Designing an antibody against an AlpA family regulator

How does a binder grip a surface that mixes positive charges with exposed aromatic rings? Arginine and lysine need polar partners when they are buried, while tyrosine offers both a broad face for packing and a hydroxyl for hydrogen bonding. This is the problem posed by a site on an AlpA family transcriptional regulator from Citricoccus muralis. The binder is an antibody Fv, made of a heavy and a light variable domain.

Target, possibly one domain of the full protein: MEEDQLYRPGPTAEYLGSTVNTLAYWRYVGQGPAFIKIGRNVSYRGSDVKAWLQAQTRTRTGEHASA

Starting binder: VH: EVKLEESGGGLVQPGGSMKLSCVASGFDISRDLMNWVRQSPEKGLEWVAEIETKAQNYGTHYAESVKGRFTISRDDSKSSVYLQMNNLRPEDTGIYYCTREDFLYKMYWGQGTLVTVSA VL: DIVLTQSPASLAVSLGQRATISCRASESLYDDGTNSLNWFQQKPGQPPKLLIYSASKLESGVPARFSGSGSGTDFSLNIHPMEEDDIAMYFCQQGLQYPLTFGGGTKLEIK

Here is the predicted structure of the unmutated complex.
Amino acid sequence: MEEDQLYRPGPTAEYLGSTVNTLAYWRYVGQGPAFIKIGRNVSYRGSDVKAWLQAQTRTRTGEHASA
Amino acid sequence: EVKLEESGGGLVQPGGSMKLSCVASGFDISRDLMNWVRQSPEKGLEWVAEIETKAQNYGTHYAESVKGRFTISRDDSKSSVYLQMNNLRPEDTGIYYCTREDFLYKMYWGQGTLVTVSA
Amino acid sequence: DIVLTQSPASLAVSLGQRATISCRASESLYDDGTNSLNWFQQKPGQPPKLLIYSASKLESGVPARFSGSGSGTDFSLNIHPMEEDDIAMYFCQQGLQYPLTFGGGTKLEIK
């Protein structure tokens, strides 16, 4: 995934091992990667997807949970 | 029960103004796209305006036929959507529906309020 | 603007038979693996009710005798078997781009 390129939800979901519906739900609840709207259509910037994915990275189970 | 309820319609003369209200119950509208759609015998179903969510900076979009005359707004704390209509014309006559679109763009409709623009 | 053309404008179908309503878009509604086409039913004095979303997905609570098919520019709504409760107007709608647009409607009656 190139950092300066825009990707549609389909390719983005494939990269993340997820689904288009999961990405849509994350946008709906204010989670997941940052996105860009062009008209009614959503796109993801490669750098934003990678930054979000980096924030999900864990070195051991349970480290990110506080409760 | 999920419900959208429009109000504020009625009879108005050409050139007049009117404000429609839509009150949502049974769900949190703050996450949904909200629209006004009107229906008349002459033109059928016609999309009028959309207002986006707070996360999308309340962006607004209008049908060309109403740009500059109509303003859509929302107050999520009151679970409400509004349509301010100015400089009304006879062709604006119709039943006005408030609609919501969820994250899958499934569209759900209120019962509608009748707007009649006539001398 | 994307124009949606429904055919036929009126259709009479015998009870138990298949009703098929067509919607043709002036531009493809396919984008990123989905088709942005909804189908609505409207009975007299009532608002439209969602039947099918994303061209072929059945809305919760809608009877399985309703189905949608098609991709790109050509879409169909099928009702089989036809029941008296299905007498209504039917509309297609695209949500791909502004302005959102609707088909002209199809009146469905019992033969």
């Amino acid at each position: 995934m190139e950092e300066d390129q825009l990707y549609r939800p389909g390719p983005t979901a494939e990269y993340l091992g997820s689904t288009v519906n999961t990405l849509a739900y994350w946008r709906y609840v204010g989670q997941g990667p940052a996105f860009i709207k062009i008209g009614r259509n959503v796109s993801y910037r490669g750098s934003d997807v990678k930054a979000w994915l980096q924030a999900q990275t864990r070195t051991r189970t349970g480290e990110h949970a506080s409760a | 029960e999920v419900k959208l309820e429009e109000s504020g319609g009625g009879l108005v003369q050409p050139g007049g103004s009117m404000k429609l209200s839509c009150v949502a119950s049974g769900f949190d509208i703050s996450r949904d796209l909200m629209n006004w759609v009107r229906q008349s015998p002459e033109k059928g179903l016609e999309w009028v305006a959309e207002i986006e969510t707070k996360a999308q900076n309340y962006g607004t979009h209008y049908a060309e036929s109403v740009k500059g005359r109509f303003t859509i707004s929302r107050d999520d704390s009151k679970s409400s959507v509004y349509l301010q209509m100015n400089n009304l014309r006879p062709e604006d006559t119709g039943i006005y529906y408030c609609t919501r679109e969820d994250f899958l763009y499934k569209m759900y409709w209120g019962q509608g309020t009748l707007v009649t623009v006539s001398a | 603007d994307i124009v949606l053309t429904q055919s036929p404008a009126s259709l009479a179908v015998s009870l138990g038979q298949r009703a098929t309503i067509s919607c043709r878009a002036s531009e493809s509604l396919y984008d990123d693996g989905t088709n942005s086409l909804n189908w609505f039913q409207q009975k007299p004095g009532q608002p439209p009710k969602l039947l099918i979303y994303s061209a072929s997905k059945l809305e919760s609570g809608v009877p399985a005798r309703f189905s949608g098919s098609g991709s790109g520019t050509d879409f169909s709504l099928n009702i089989h078997p036809m029941e008296e409760d299905d007498i209504a107007m039917y509309f297609c709608q695209q949500g791909l781009q502004y302005p959102l647009t609707f088909g002209g409607g199809t009146k469905l009656e019992i033969k």

All structures and outcomes here are computed, not measured: each change is judged by how a model scores the predicted interface. Residues are numbered sequentially along each chain, not by an antibody convention. Binder residues are labelled heavy or light, and all others belong to the target.

The target presents Y25, Y28 and V29 on a helical stretch, K37 and N41 to S43 on strands, and R8 and R40 on loops. Each design is made from the best one so far, called the parent, and compared with it. The starting binder is the first parent.

1. What does heavy Y105R, in CDR-H3, do? Prediction: the design is about level with the parent by the score. The tyrosine packs against target R40. The arginine instead hydrogen bonds to the R40 backbone and to N41, and light L96 gains a backbone hydrogen bond to N41. However, the edit also puts two positive side chains close together, which may offset the new bonds. The parent stays.

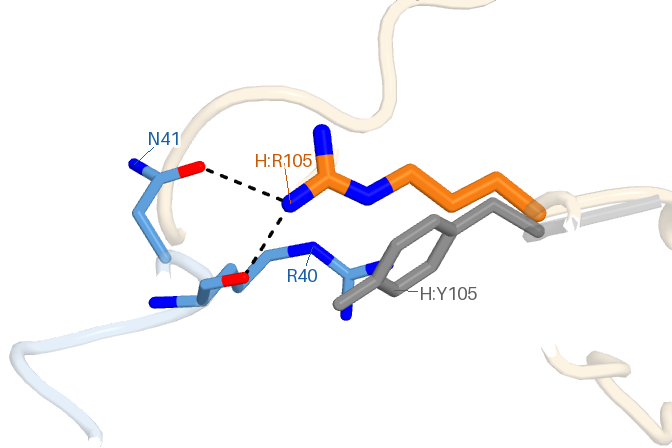
Heavy Y105R beside target R40 and N41, with the old side chain in gray, the new one in orange and target residues in blue. These views use one predicted model apiece and draw its polar contacts as dashes; the description keeps to bonds found in a majority of the models.

2. How does light L100Q, in CDR-L3, compare? Prediction: the score is essentially unchanged. Leucine and glutamine both rest against target R40. This contact seems to accept a polar side chain of similar size as readily as a hydrophobic one. The edit is not kept.

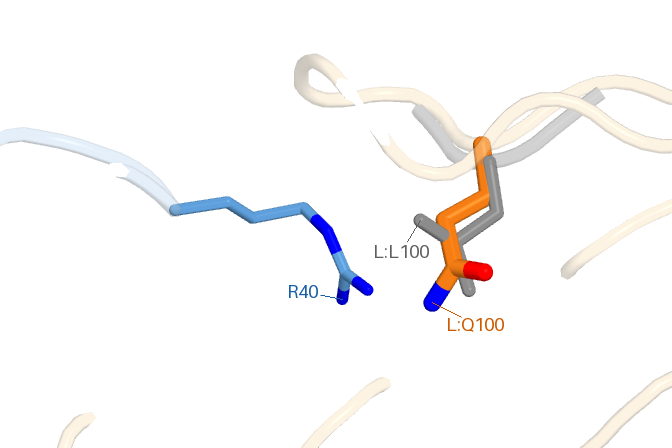
Light L100Q with target R40.

3. What follows from heavy E52L, in CDR-H2? Prediction: this design is inferior by the score. The glutamate forms a salt bridge with target K37, and with leucine the model finds no reliable binding arrangement. Leucine cannot balance the lysine's charge, so loss of the pair is the likely cause. Heavy E52 stays.

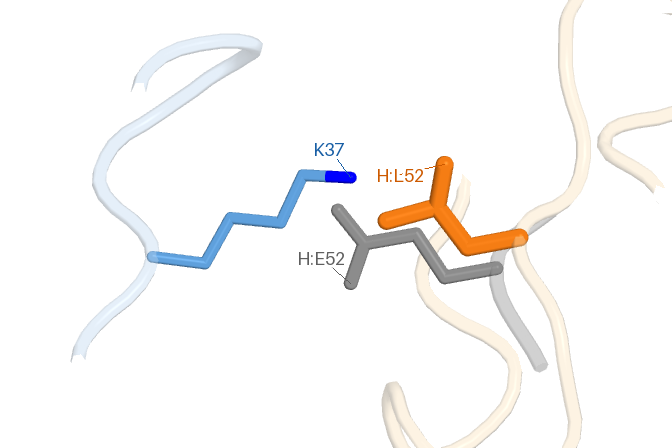
Heavy E52L with target K37.

4. Does heavy F103Y, in CDR-H3, make a difference? Prediction: design and parent score about the same. Both rings lie against target A24, Y25 and Y28 on the helix. The added hydroxyl makes no new hydrogen bond, which suggests that the ring does the work. The parent keeps its phenylalanine.

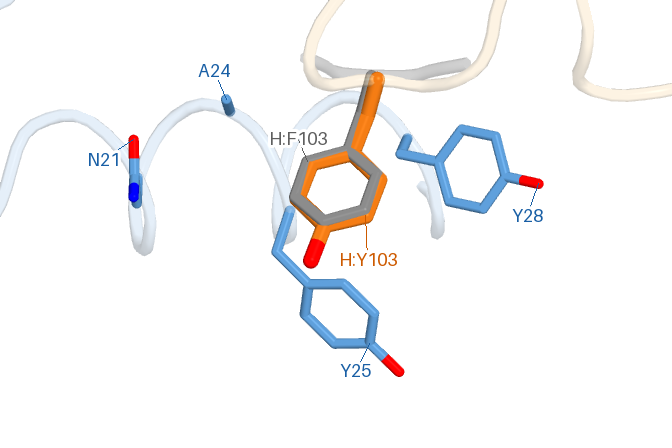
Heavy F103Y with target N21, A24, Y25 and Y28.

5. What happens with light D32R, in CDR-L1? Prediction: by the score, the design is far inferior. The aspartate sits against target R8 and P9 and hydrogen bonds to the backbone of G10. The variant cannot be placed on the target with confidence. Arginine plausibly fails to replace that short-range bond, while bringing extra bulk and positive charge next to R8. The edit is dropped.

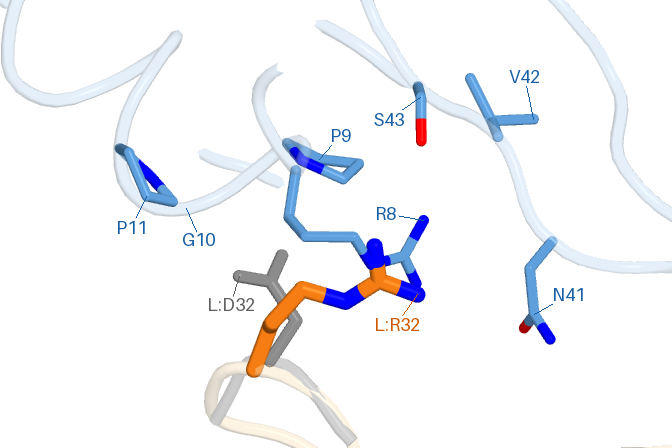
Light D32R laid onto the parent's pose, with target R8, P9, G10, P11 and N41 to S43.

6. How does heavy F103L fare? Prediction: it is inferior to the parent by the score. Leucine still touches target Y25 and Y28 but loses the phenylalanine's contact with A24. Since tyrosine holds all three contacts and scores like the parent, the helix appears to favor a broad, flat ring over a smaller branched side chain. Heavy F103 remains.

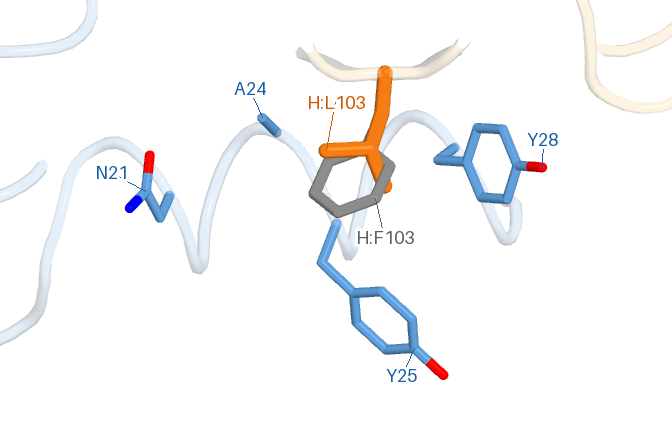
Heavy F103L with target N21, A24, Y25 and Y28.

7. What comes of combining heavy R31K in CDR-H1, heavy F103R and light Y98V in CDR-L3? Prediction: the combination is far inferior by the score. In the parent, heavy R31 lies against target Y28 and V29, heavy F103 covers the helix, and light Y98 rests on G39 and R40. The variant has no dependable modelled complex. Removing two aromatic rings could weaken two parts of the interface at once, but no single edit can be blamed. None is kept.

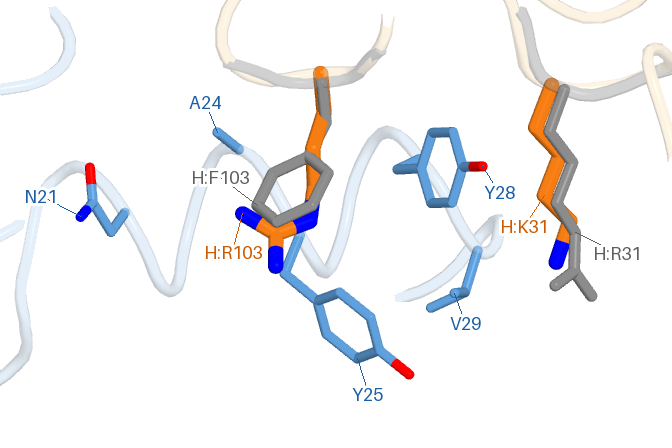
Heavy F103R and heavy R31K laid onto the parent's pose, with target N21, A24, Y25, Y28 and V29.

8. What about heavy F103L together with light D31E in CDR-L1 and light L100F? Prediction: the score marks this design as far inferior. Its position on the target is uncertain. Heavy F103L is already unfavorable alone. Light D31E keeps the charge that pairs with target R8 but lengthens its reach, and light L100F adds bulk beside R40. Either might contribute to the larger drop, and the parent stays.

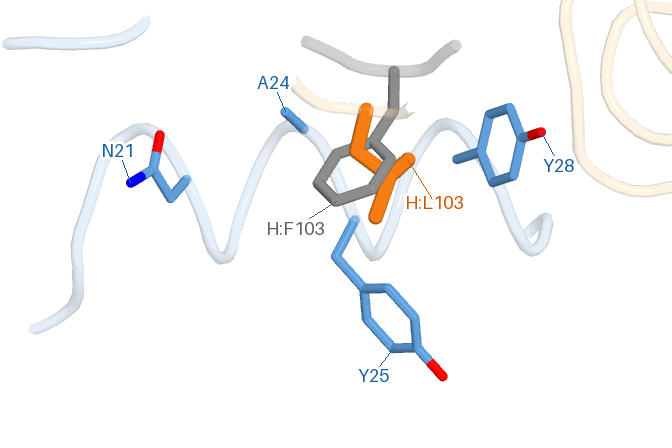
Heavy F103L with target N21, A24, Y25 and Y28.

9. How do heavy E52L, light G95N and light L100V, the last two in CDR-L3, perform together? Prediction: they give a design far inferior by the score. The model does not settle on a binding mode. Besides removing the partner of target K37, the edits alter two neighbors of R40: light G95, which hydrogen bonds to it through the backbone, and light L100. Asparagine might crowd the space that glycine leaves open, and valine might fall short, though neither is tested alone. All three are discarded.

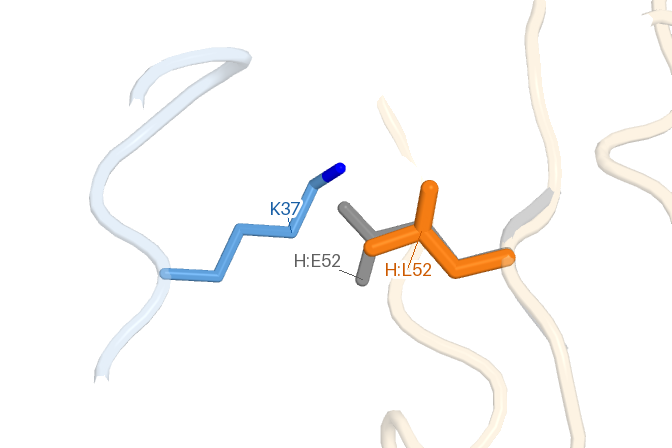
Heavy E52L with target K37.

10. What is the effect of heavy R31K, heavy F103W and light D32F? Prediction: the parent is far superior by the score. No trustworthy complex emerges for the variant. Phenylalanine at light 32 cannot make the aspartate's side-chain hydrogen bond, and tryptophan may be too large for its place on the helix. Because the edits come together, this does not show that tryptophan alone is unsuitable. The parent is unchanged.

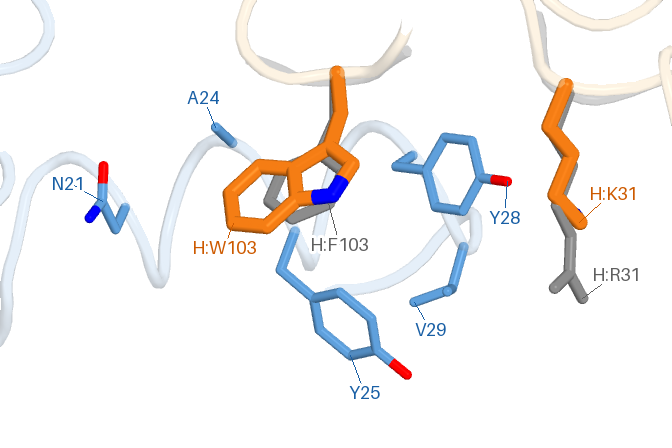
Heavy F103W and heavy R31K with target N21, A24, Y25, Y28 and V29.

11. What results from heavy R31K, light D31Y and light L96Y in CDR-L3? Prediction: this design is superior by the score. Light 31 gives up its salt bridge to target R8. The tyrosine instead packs against R8, N41 and V42 and hydrogen bonds to S43 and the V42 backbone, so one side chain spans the loop and the strand. Heavy K31 keeps the contact with V29 and trades packing on Y28 for a hydrogen bond to Y25. Light 96 only grazes R40 and N41, before and after. Elsewhere, heavy L33 and heavy T53 settle against Y28, and the threonine bonds to its backbone. The hydrogen bond from heavy D32 to Y28 and the packing of heavy Q56 on K37 are lost. Light Y31 offers an attractive explanation, but the gain belongs to the set. All three edits carry forward in the new parent.

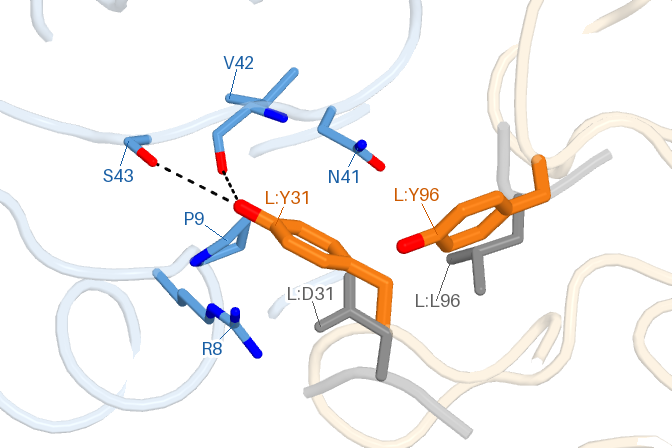
Light D31Y and light L96Y with target R8, P9, N41, V42 and S43.

12. What does heavy D102E, in CDR-H3, do to this parent? Prediction: the result is far inferior by the score. The aspartate residue makes a backbone hydrogen bond with target Y28, whereas the glutamate variant has no convincing placement. Both have the same charge and backbone groups, so the contacts do not explain the drop. The shorter side chain may help hold the loop's shape. Heavy D102 stays.

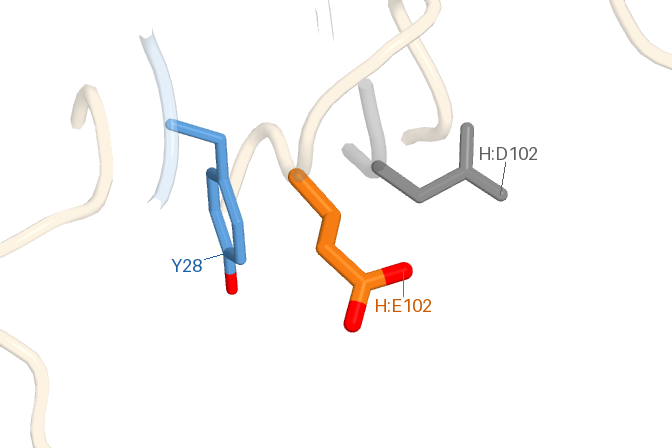
Heavy D102E with target Y28.

13. How does heavy L104F, also in CDR-H3, turn out? Prediction: it ranks far inferior to the parent by the score. Leucine packs against target N21, but the larger phenylalanine hardly reaches it. Heavy K31 also shifts onto Y28, losing its bond to Y25 and its contact with V29, and heavy L33 leaves Y28. The ring seems to disturb how the heavy chain sits along the helix. The edit is rejected.

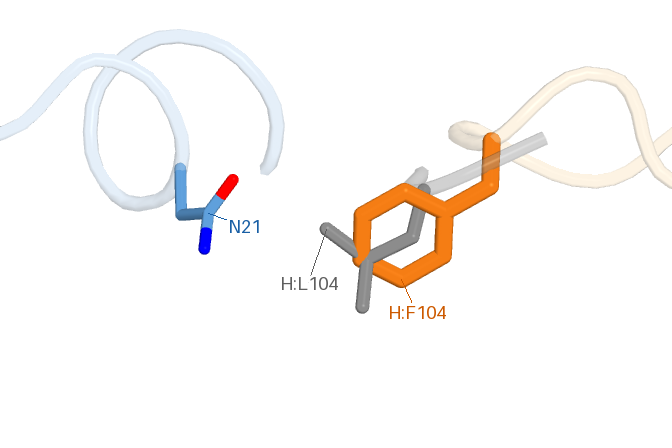
Heavy L104F with target N21.

14. What happens with heavy Y105W, light Y96W and light Y98L? Prediction: by the score, this combination is far inferior. All three tyrosines lie near target R40, with heavy Y105 and light Y98 packed against it and light Y96 at the margin. The model cannot place the variant reliably. Two larger rings and the loss of a third may spoil the fit around the arginine, although their separate effects are unknown. The parent stays.

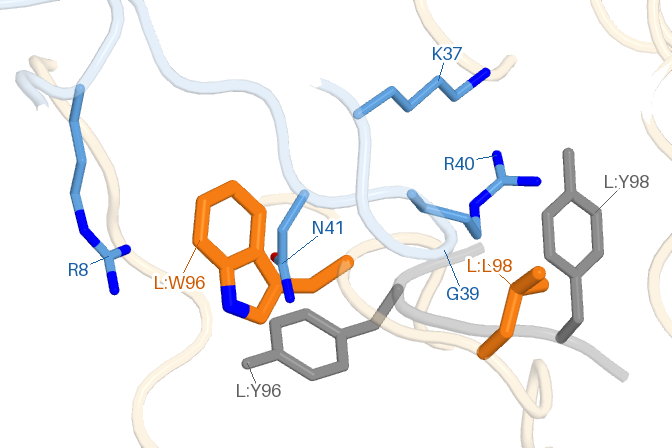
Light Y98L and light Y96W with target R8, K37, G39, R40 and N41.

15. What does heavy Y105R do in the present parent? Prediction: the design is superior by the score. As in design 1, packing on target R40 gives way to a hydrogen bond with its backbone, and the two positive charges sit close. This time there is no bond to N41, while heavy E101 gains one to Y28. The contacts do not fully explain the different outcome, but the edit's value evidently depends on the surrounding sequence. It is kept.

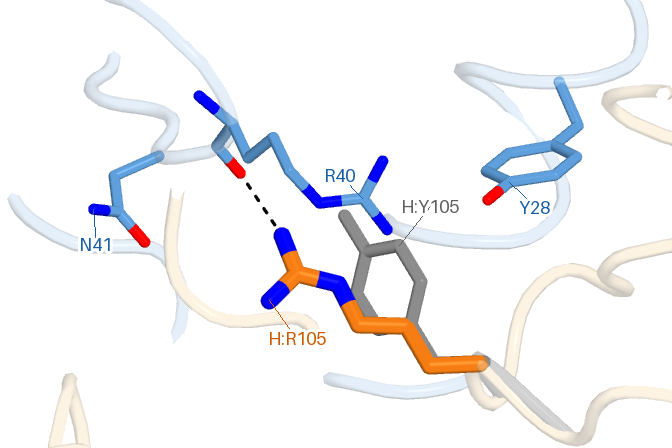
Heavy Y105R with target Y28, R40 and N41.

Design 15 is the best overall, carrying heavy R31K, heavy Y105R, light D31Y and light L96Y. It is far superior to the starting binder by the score, and its interface is predicted with confidence.

Final binder: VH: EVKLEESGGGLVQPGGSMKLSCVASGFDISKDLMNWVRQSPEKGLEWVAEIETKAQNYGTHYAESVKGRFTISRDDSKSSVYLQMNNLRPEDTGIYYCTREDFLRKMYWGQGTLVTVSA VL: DIVLTQSPASLAVSLGQRATISCRASESLYYDGTNSLNWFQQKPGQPPKLLIYSASKLESGVPARFSGSGSGTDFSLNIHPMEEDDIAMYFCQQGYQYPLTFGGGTKLEIK

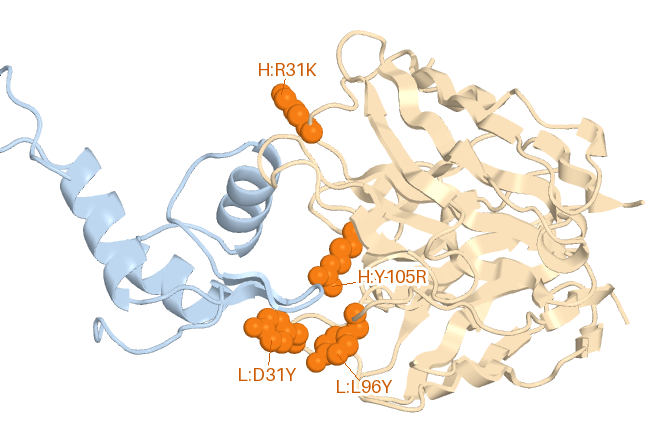
The final complex, with the target in pale blue, the binder in pale orange and side chains that differ from the start as orange spheres.

What does this target want from a binder? On the helix, the predictions favor a phenylalanine or tyrosine ring at heavy 103 against A24, Y25 and Y28, flanked by aspartate at heavy 102 and leucine at heavy 104. They favor an acid at heavy 52 for K37. In the best model, R40 pairs with heavy E50 and heavy E101, neither of which is varied, and is enclosed by light G95, light Y98 and light L100, where glutamine also appears tolerated.

Near R8, the predictions favor keeping light D32, with tyrosine at light 31 reaching toward V42 and S43. That tyrosine is supported only as a set with heavy K31 and light Y96, and arginine at heavy 105 scores better only once that set is present. The predictions argue against leucine at heavy 52 or 103, arginine at light 32, and even the conservative-looking enlargements heavy D102E and heavy L104F.